The target is 4a-hydroxytetrahydrobiopterin dehydratase from Paenibacillus.

Target sequence: MVFTQEEVEAHLDKLEGWEYEEGRWIVRKFTFTSFMKGIAFVDEVGLISEAFNHHPFITIDHKVVTLRLTSWDDGGITAIDIKEAQQYNEAYDRMMQN

Starting minibinder: MITLEEAKEIIKEGLKEVDGNSEFTIKSVRRLVSLSMNTSLTIIRVEAKSGKYYQFSFAEQNKERKPYYVVILEKKGDDYPPIDIKEVKLPQ

Predicted structure:
Amino acid sequence: MVFTQEEVEAHLDKLEGWEYEEGRWIVRKFTFTSFMKGIAFVDEVGLISEAFNHHPFITIDHKVVTLRLTSWDDGGITAIDIKEAQQYNEAYDRMMQN
Amino acid sequence: MITLEEAKEIIKEGLKEVDGNSEFTIKSVRRLVSLSMNTSLTIIRVEAKSGKYYQFSFAEQNKERKPYYVVILEKKGDDYPPIDIKEVKLPQ
């Protein structure tokens, strides 16, 4: 079920770094100390996205990885996007602690 | 990694919770690894007796098991778009 703008914003208040874009996407930029750490992060994103059977748009711009999520067939943001974004944050946090 | 036998028992209990019927057919089993994050993932897609499709994901990172997720799928031809997700605690 697609969330309203208010519902998305309420979820984003608890979700570090993710922003609502064009009423349809949630987006976060992840910064790394090296290109290869970004690649390692994308590898983990791959595993998470396969577990969800739901895949973000991924952009790698040197040391910045941008993830964009939407529930394309539903035309907006659903609980799947929010939960998946949470998993990406946890993966990032684990990687940056090392 | 979780064994297939152990995974089947967990899937049986998980389906009782999310589907109400514990009978199922395995449609695929995939095992993936990320060496950089030391993560292993076992993904099992099932068709429940209800005709609904589910994907169970069992992850270990640094040999520590993580809570698993059950994704409810809708079969649209060759595609299985997700329509809902539930987090379930793994038995230890």

All structures and binding outcomes here are computed predictions, not measurements.

## Round 1

Binder Ser57 hydrogen-bonds to the backbone of target Ala51, and binder Gln61 to target Arg94. What do Ser57Asn and Gln61Leu do to the interaction?

Prediction: Nothing notable, so the starting design remains the current lead. Asn57 keeps the backbone bond, while Leu61 only grazes Arg94, suggesting that the Arg94 bond is dispensable.

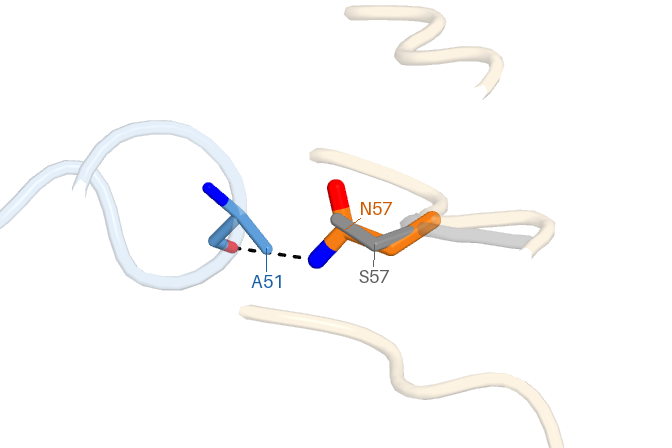
Ser57Asn beside target Ala51, with the old side chain gray, the new one orange and the target blue. These views use one predicted model apiece and draw its polar contacts as dashes; a bond that most other predictions lack is treated as absent in the text.

## Round 2

Binder Ser36 rests on target Ala40, and binder Pro82 on target Asn53, His54 and Ile80. With Ser36Ala and Pro82Ala, is binding tightened or loosened?

Prediction: Seemingly neither, and the current lead stays. Ala36 still meets Ala40, while Ala82 makes only faint contacts, apparently at little cost.

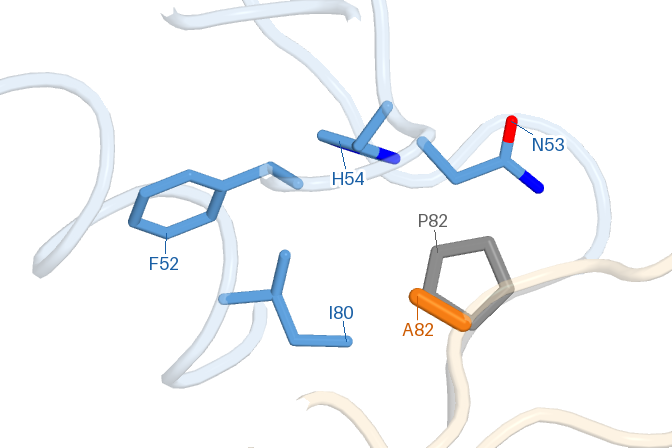
Pro82Ala with target Phe52, Asn53, His54 and Ile80.

## Round 3

Binder Leu32 lies against target Leu47 and Glu50, binder Val33 skims Leu47, and binder Val71 meets target Phe52. Is binding better after Leu32Phe, Val33Ile and Val71Ala?

Prediction: No, about the same, so none is kept. Phe32 retains only Glu50, Ile33 has no stable contact, and Ala71 loses Phe52. A new salt bridge from binder Asp84 to target Lys83 may compensate.

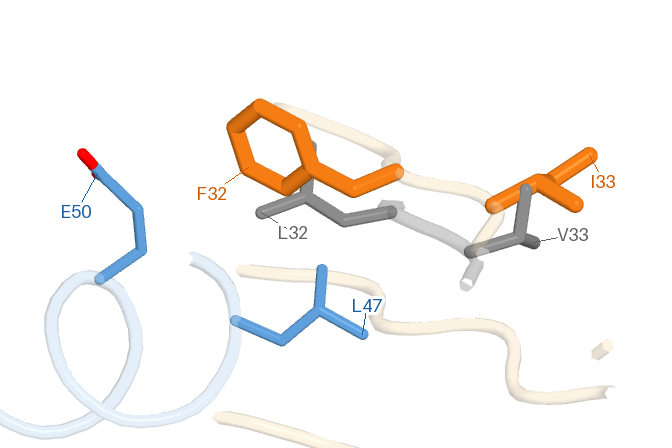
Leu32Phe and Val33Ile with target Leu47 and Glu50.

## Round 4

Binder Gln61 and Tyr69 hydrogen-bond to target Arg94 and Gln87, respectively. Does a variant with Gln61Lys and Tyr69Ser bind less well than the current lead?

Prediction: No, about as well, though it is not adopted. Ser69 loses steady contact. Lys61 forms a salt bridge with target Glu44 but sits near positive Arg94, so attraction and repulsion may cancel.

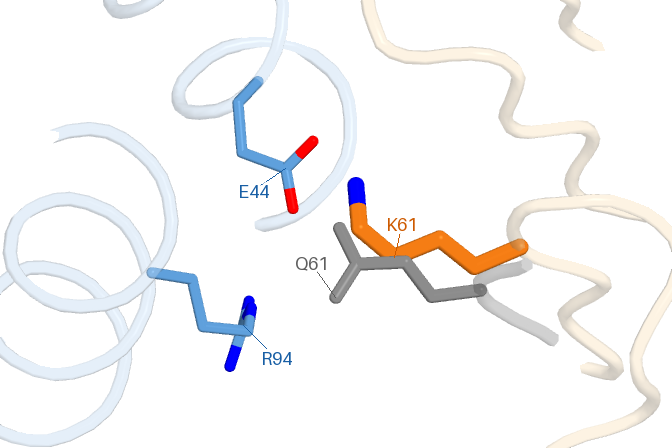
Gln61Lys with target Glu44 and Arg94.

## Round 5

Binder Ser34 and Thr39 hydrogen-bond to target Asp43 and Glu44, respectively, and both touch target Leu47. What happens if we go with Ser34Asp and Thr39Arg?

Prediction: Binding gets weaker, and both are dropped. Arg39 pairs with Glu44, but Asp34 puts negative charge beside Asp43, and binder Ser36 and Met37 lose their packing. Repulsion and lost packing probably outweigh the salt bridge.

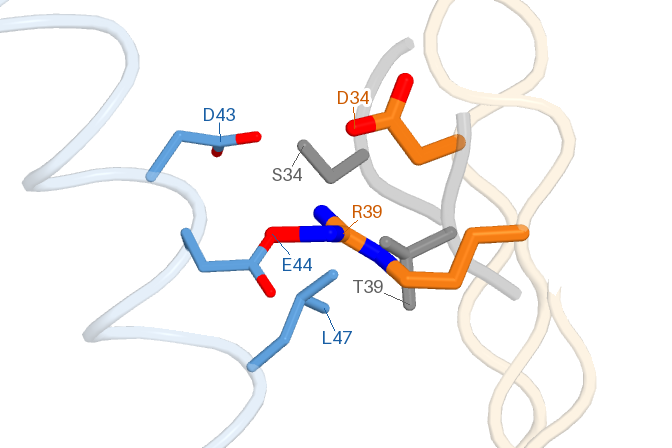
Thr39Arg and Ser34Asp with target Asp43, Glu44 and Leu47.

## Round 6

Binder Val33 brushes target Leu47, while binder Glu87 has no regular partner. What do Val33Tyr and Glu87Trp do to the interaction?

Prediction: It holds, and so does the current lead. Tyr33 makes no lasting contact and Trp87 just reaches target Gln87, so both rings seem too peripheral to help.

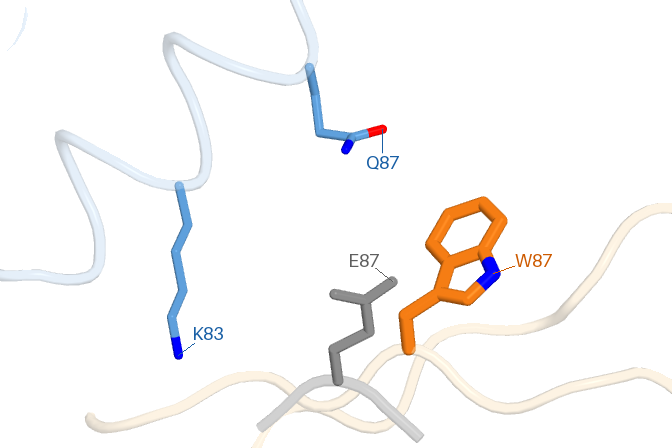
Glu87Trp with target Lys83 and Gln87.

## Round 7

Binder Arg30 forms a salt bridge with target Glu50, and binder Asp84 grazes target Ile80. Do Arg30His and Asp84Glu tighten or loosen binding?

Prediction: They loosen it, by the look of it, and are discarded. The binder cannot be placed reliably. Histidine, shorter and mostly uncharged, would plausibly lose the salt bridge, but its effect is not isolated.

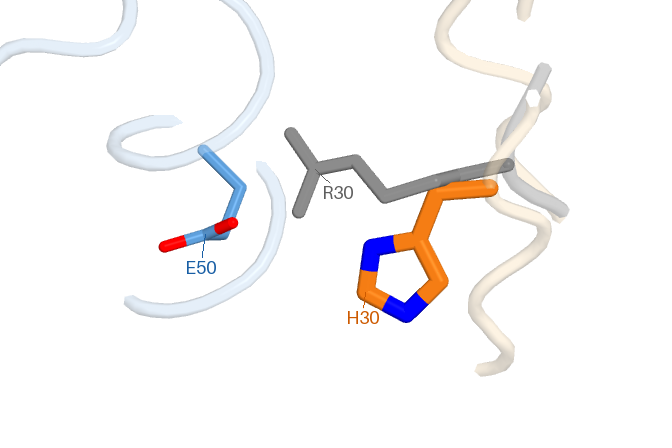
Arg30His with target Glu50.

## Round 8

Binder Ile43 leans on target Glu50, binder Tyr69 bonds to target Gln87, and binder Asp84 skims target Ile80. Is binding better after Ile43Glu, Tyr69Asp and Asp84Met?

Prediction: No, far worse, and the current lead stands. No dependable arrangement emerges. Repulsion between Glu43 and target Glu50 is one possible cause.

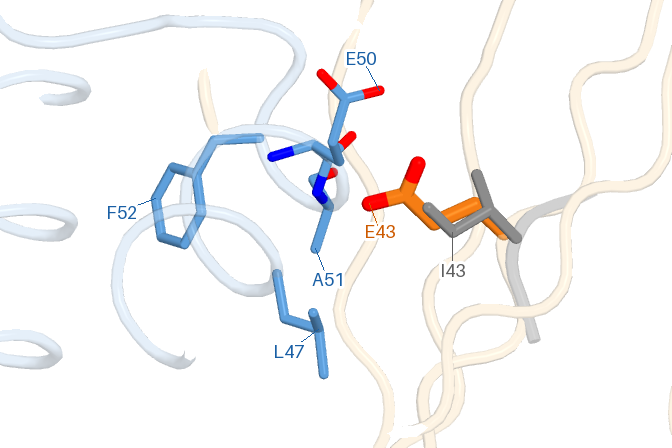
Ile43Glu, overlaid on the earlier design's pose, with target Leu47, Glu50, Ala51 and Phe52.

## Round 9

Binder Ile43 touches target Glu50, and binder Gln55 hydrogen-bonds to the backbone of target Glu50 and Ala51. With Ile43Tyr and Gln55Asn, does the design bind less well?

Prediction: Yes, less well, so neither is kept. Its placement is uncertain, but tyrosine might crowd the target helix, or the shorter asparagine might miss the backbone.

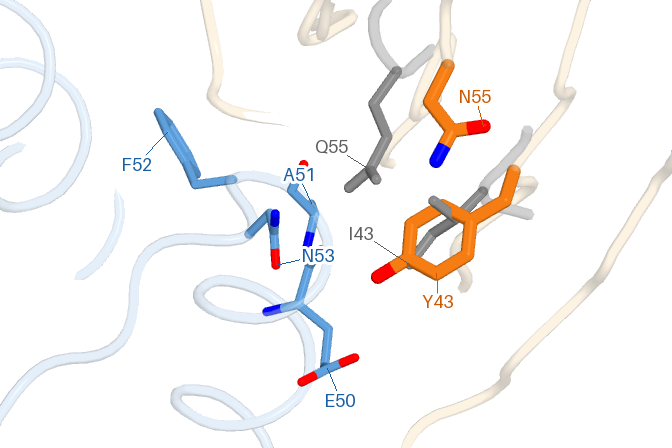
Ile43Tyr and Gln55Asn with target Glu50, Ala51, Phe52 and Asn53.

## Round 10

Binder Ser34 bonds to target Asp43 and touches target Leu47, while binder Pro81 brushes target Asp73. What happens to binding with Ser34Asn and Pro81Lys?

Prediction: It improves greatly, and this becomes the current lead. Asn34 hydrogen-bonds to target Glu44 and the backbone of target Ala40 while resting against Asp43 and Leu47. Lys81 forms a salt bridge with target Asp74. A neutral hydrogen-bond donor and a positive charge both seem suited to these acidic patches, though their shares cannot be separated.

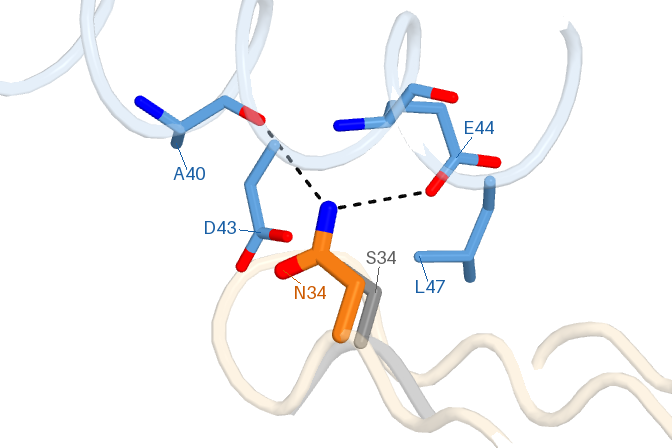
Ser34Asn with target Ala40, Asp43, Glu44 and Leu47.

## Round 11

Binder Tyr69 bonds to target Gln87, and binder Ile85 contacts target Phe52 and Lys83. What do Tyr69Asp and Ile85Val do to the interaction?

Prediction: Little, so neither is carried forward. Asp69 trades Gln87 for a salt bridge with Lys83, and Val85 keeps similar packing. This tolerance hints that Tyr69Asp alone does not explain round 8.

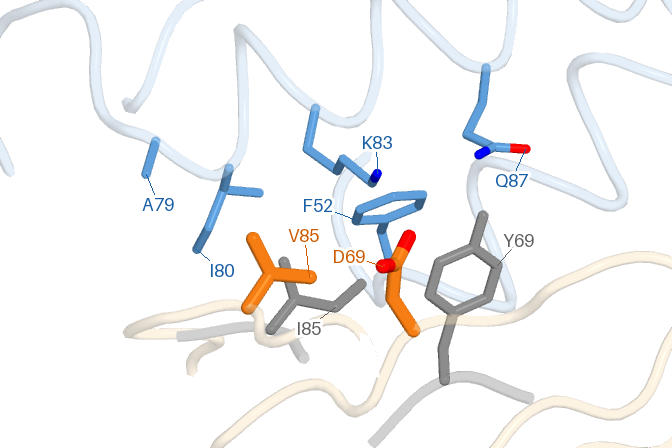
Ile85Val and Tyr69Asp with target Phe52, Ala79, Ile80, Lys83 and Gln87.

## Round 12

Binder Gln61 bonds to target Arg94, and binder Leu73 lightly touches target Asn53. With Gln61Leu and Leu73Arg, is binding tightened or loosened?

Prediction: Sharply loosened, it appears, and both are dropped. There is no trustworthy structure to inspect. Since Gln61Leu is tolerated in round 1, suspicion falls on the long, charged Arg73.

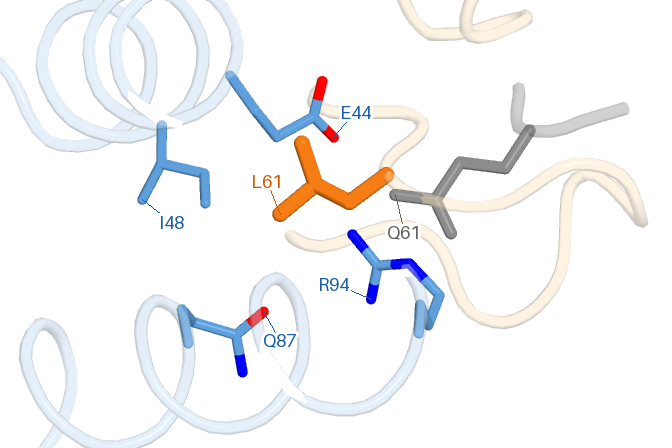
Gln61Leu, overlaid on the earlier design's pose, with target Glu44, Ile48, Gln87 and Arg94.

## Round 13

Binder Leu32 covers target Leu47 and Glu50, and binder Ile83 grazes target Ile80. Is binding better after Leu32Lys and Ile83Trp, or not?

Prediction: It is much worse, and the current lead stays. Lys32 touches only Glu50, and Trp83 still scarcely meets Ile80. Phe32 also loses Leu47 in round 3 without harm, so the contacts do not explain this drop. Placing a charge in a hydrophobic spot might.

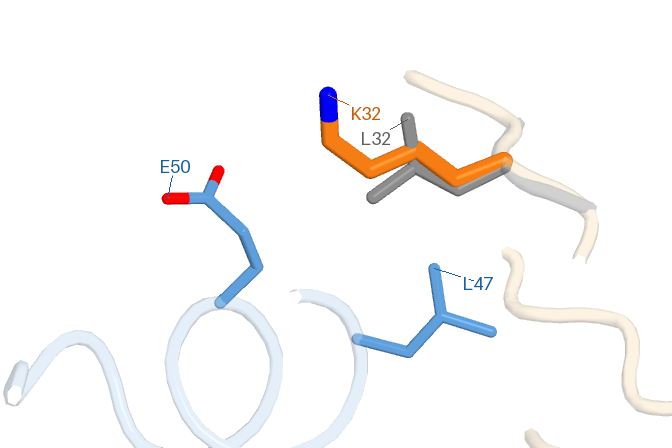
Leu32Lys with target Leu47 and Glu50.

## Round 14

Binder Leu41 sits against target Leu47 and Ala51, while binder Gln61 and Tyr69 bond to target Arg94 and Gln87. Does a variant with Leu41Ala, Gln61Ile and Tyr69Phe bind less well?

Prediction: No, it binds better and becomes the current lead. Ala41 keeps Leu47, Ile61 lies along Arg94, and Phe69 settles on target Ala51 and Phe52. Binder Ile43 now reaches Ala51 too. Together, the changes may allow snugger hydrophobic packing around that alanine.

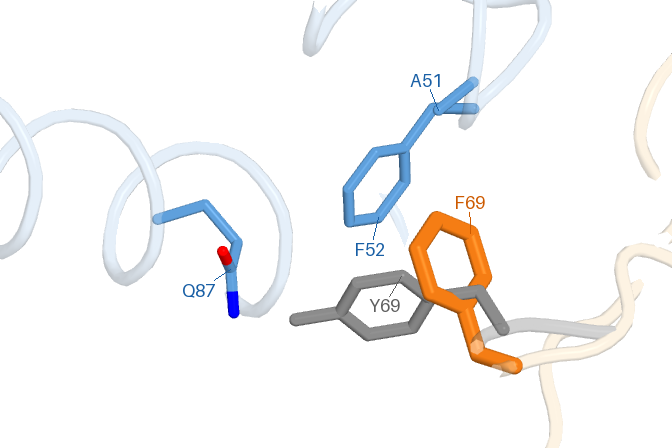
Tyr69Phe with target Ala51, Phe52 and Gln87.

## Round 15

Binder Ile43 contacts target Glu50 and Ala51, and binder Pro82 contacts target Asn53, His54 and Ile80. What happens if we go with Ile43Leu and Pro82Met?

Prediction: Binding improves, and both join the current lead. Each keeps the same partners, so a closer fit may be responsible. Nearby, binder Leu73 now presses on Asn53, and binder Lys81 moves its salt bridge from target Asp74 to Asp73.

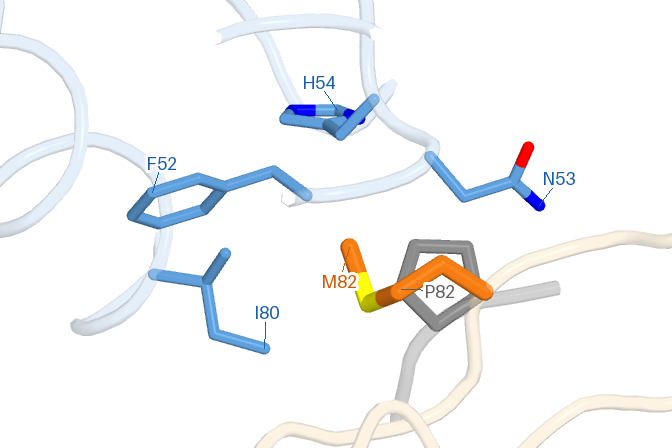
Pro82Met with target Phe52, Asn53, His54 and Ile80.

## Round 16

Binder Leu32 meets target Leu47 and Glu50; binder Met37 meets target Glu44, Ala91 and Met95; binder Val71 meets target Phe52. What do Leu32Trp, Met37Arg and Val71Ile do to the interaction?

Prediction: They loosen it severely and are discarded. With no reliable placement, the cause is unclear. Larger side chains may crowd the interface, or arginine may suit Met37's partly nonpolar site poorly.

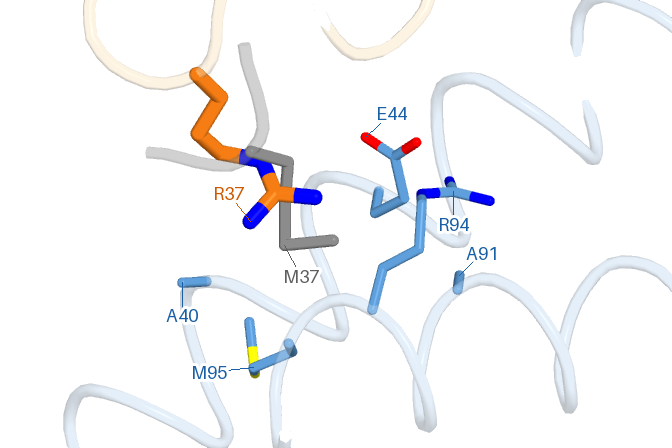
Met37Arg, overlaid on the earlier design's pose, with target Ala40, Glu44, Ala91, Arg94 and Met95.

## Round 17

In the binder's second strand, Ser40 skims target Leu47 and Ala41 rests on it. With Ser40Asn and Ala41Pro, is binding tightened or loosened?

Prediction: Greatly loosened, by the look of it, so neither is kept. Asn40 has no stable contact, and although Pro41 touches target Leu47 and Ala51, the binder shifts. Its Asn34 loses the bond to target Ala40, and its Met37 leaves target Ala91 and Met95. Proline lacks a backbone hydrogen-bond donor and may distort the strand.

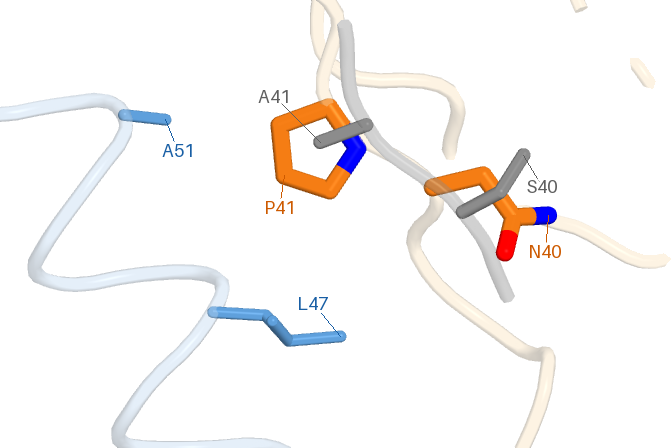
Ala41Pro and Ser40Asn with target Leu47 and Ala51.

## What the target wants

The best design comes from round 15 and is predicted to bind far better than the start. It carries Ser34Asn, Leu41Ala, Ile43Leu, Gln61Ile, Tyr69Phe, Pro81Lys and Pro82Met.

Final sequence: MITLEEAKEIIKEGLKEVDGNSEFTIKSVRRLVNLSMNTSATLIRVEAKSGKYYQFSFAEINKERKPYFVVILEKKGDDYKMIDIKEVKLPQ

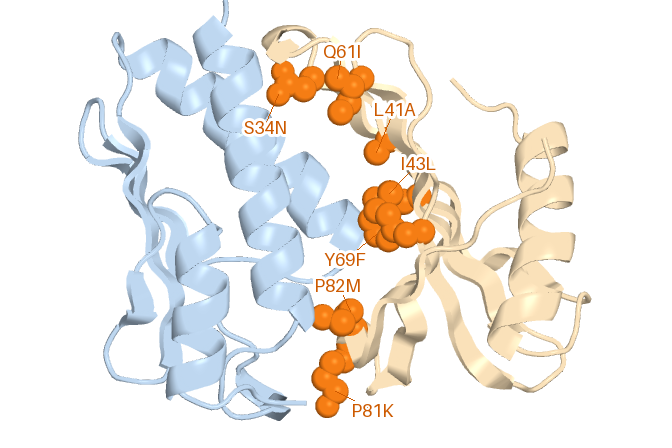
The final complex, with the target pale blue, the binder pale orange and the changed side chains as orange spheres.

The predictions favor a hydrophobic sheet face, with binder Leu32, Ala41, Leu43, Phe69 and Val71 covering target Leu47, Ala51 and Phe52. Binder Met37 and Ile61 extend this packing toward target Met95 and Arg94, while binder Met82 and Ile85 cover target Ile80.

Around that face, they favor complementary polar groups: neutral donors at binder positions 34 and 39 for target Glu44, donors at 55 and 57 for the backbone around target Ala51, and positive charges at 30 and 81 for target Glu50 and Asp73 or Asp74.

Because every change comes with others, the warnings are inferences. The predictions argue against acidic residues at binder positions 34 and 43, positive charges at 32, 37 and 73, shorter side chains at 30 and 55, and proline at 41.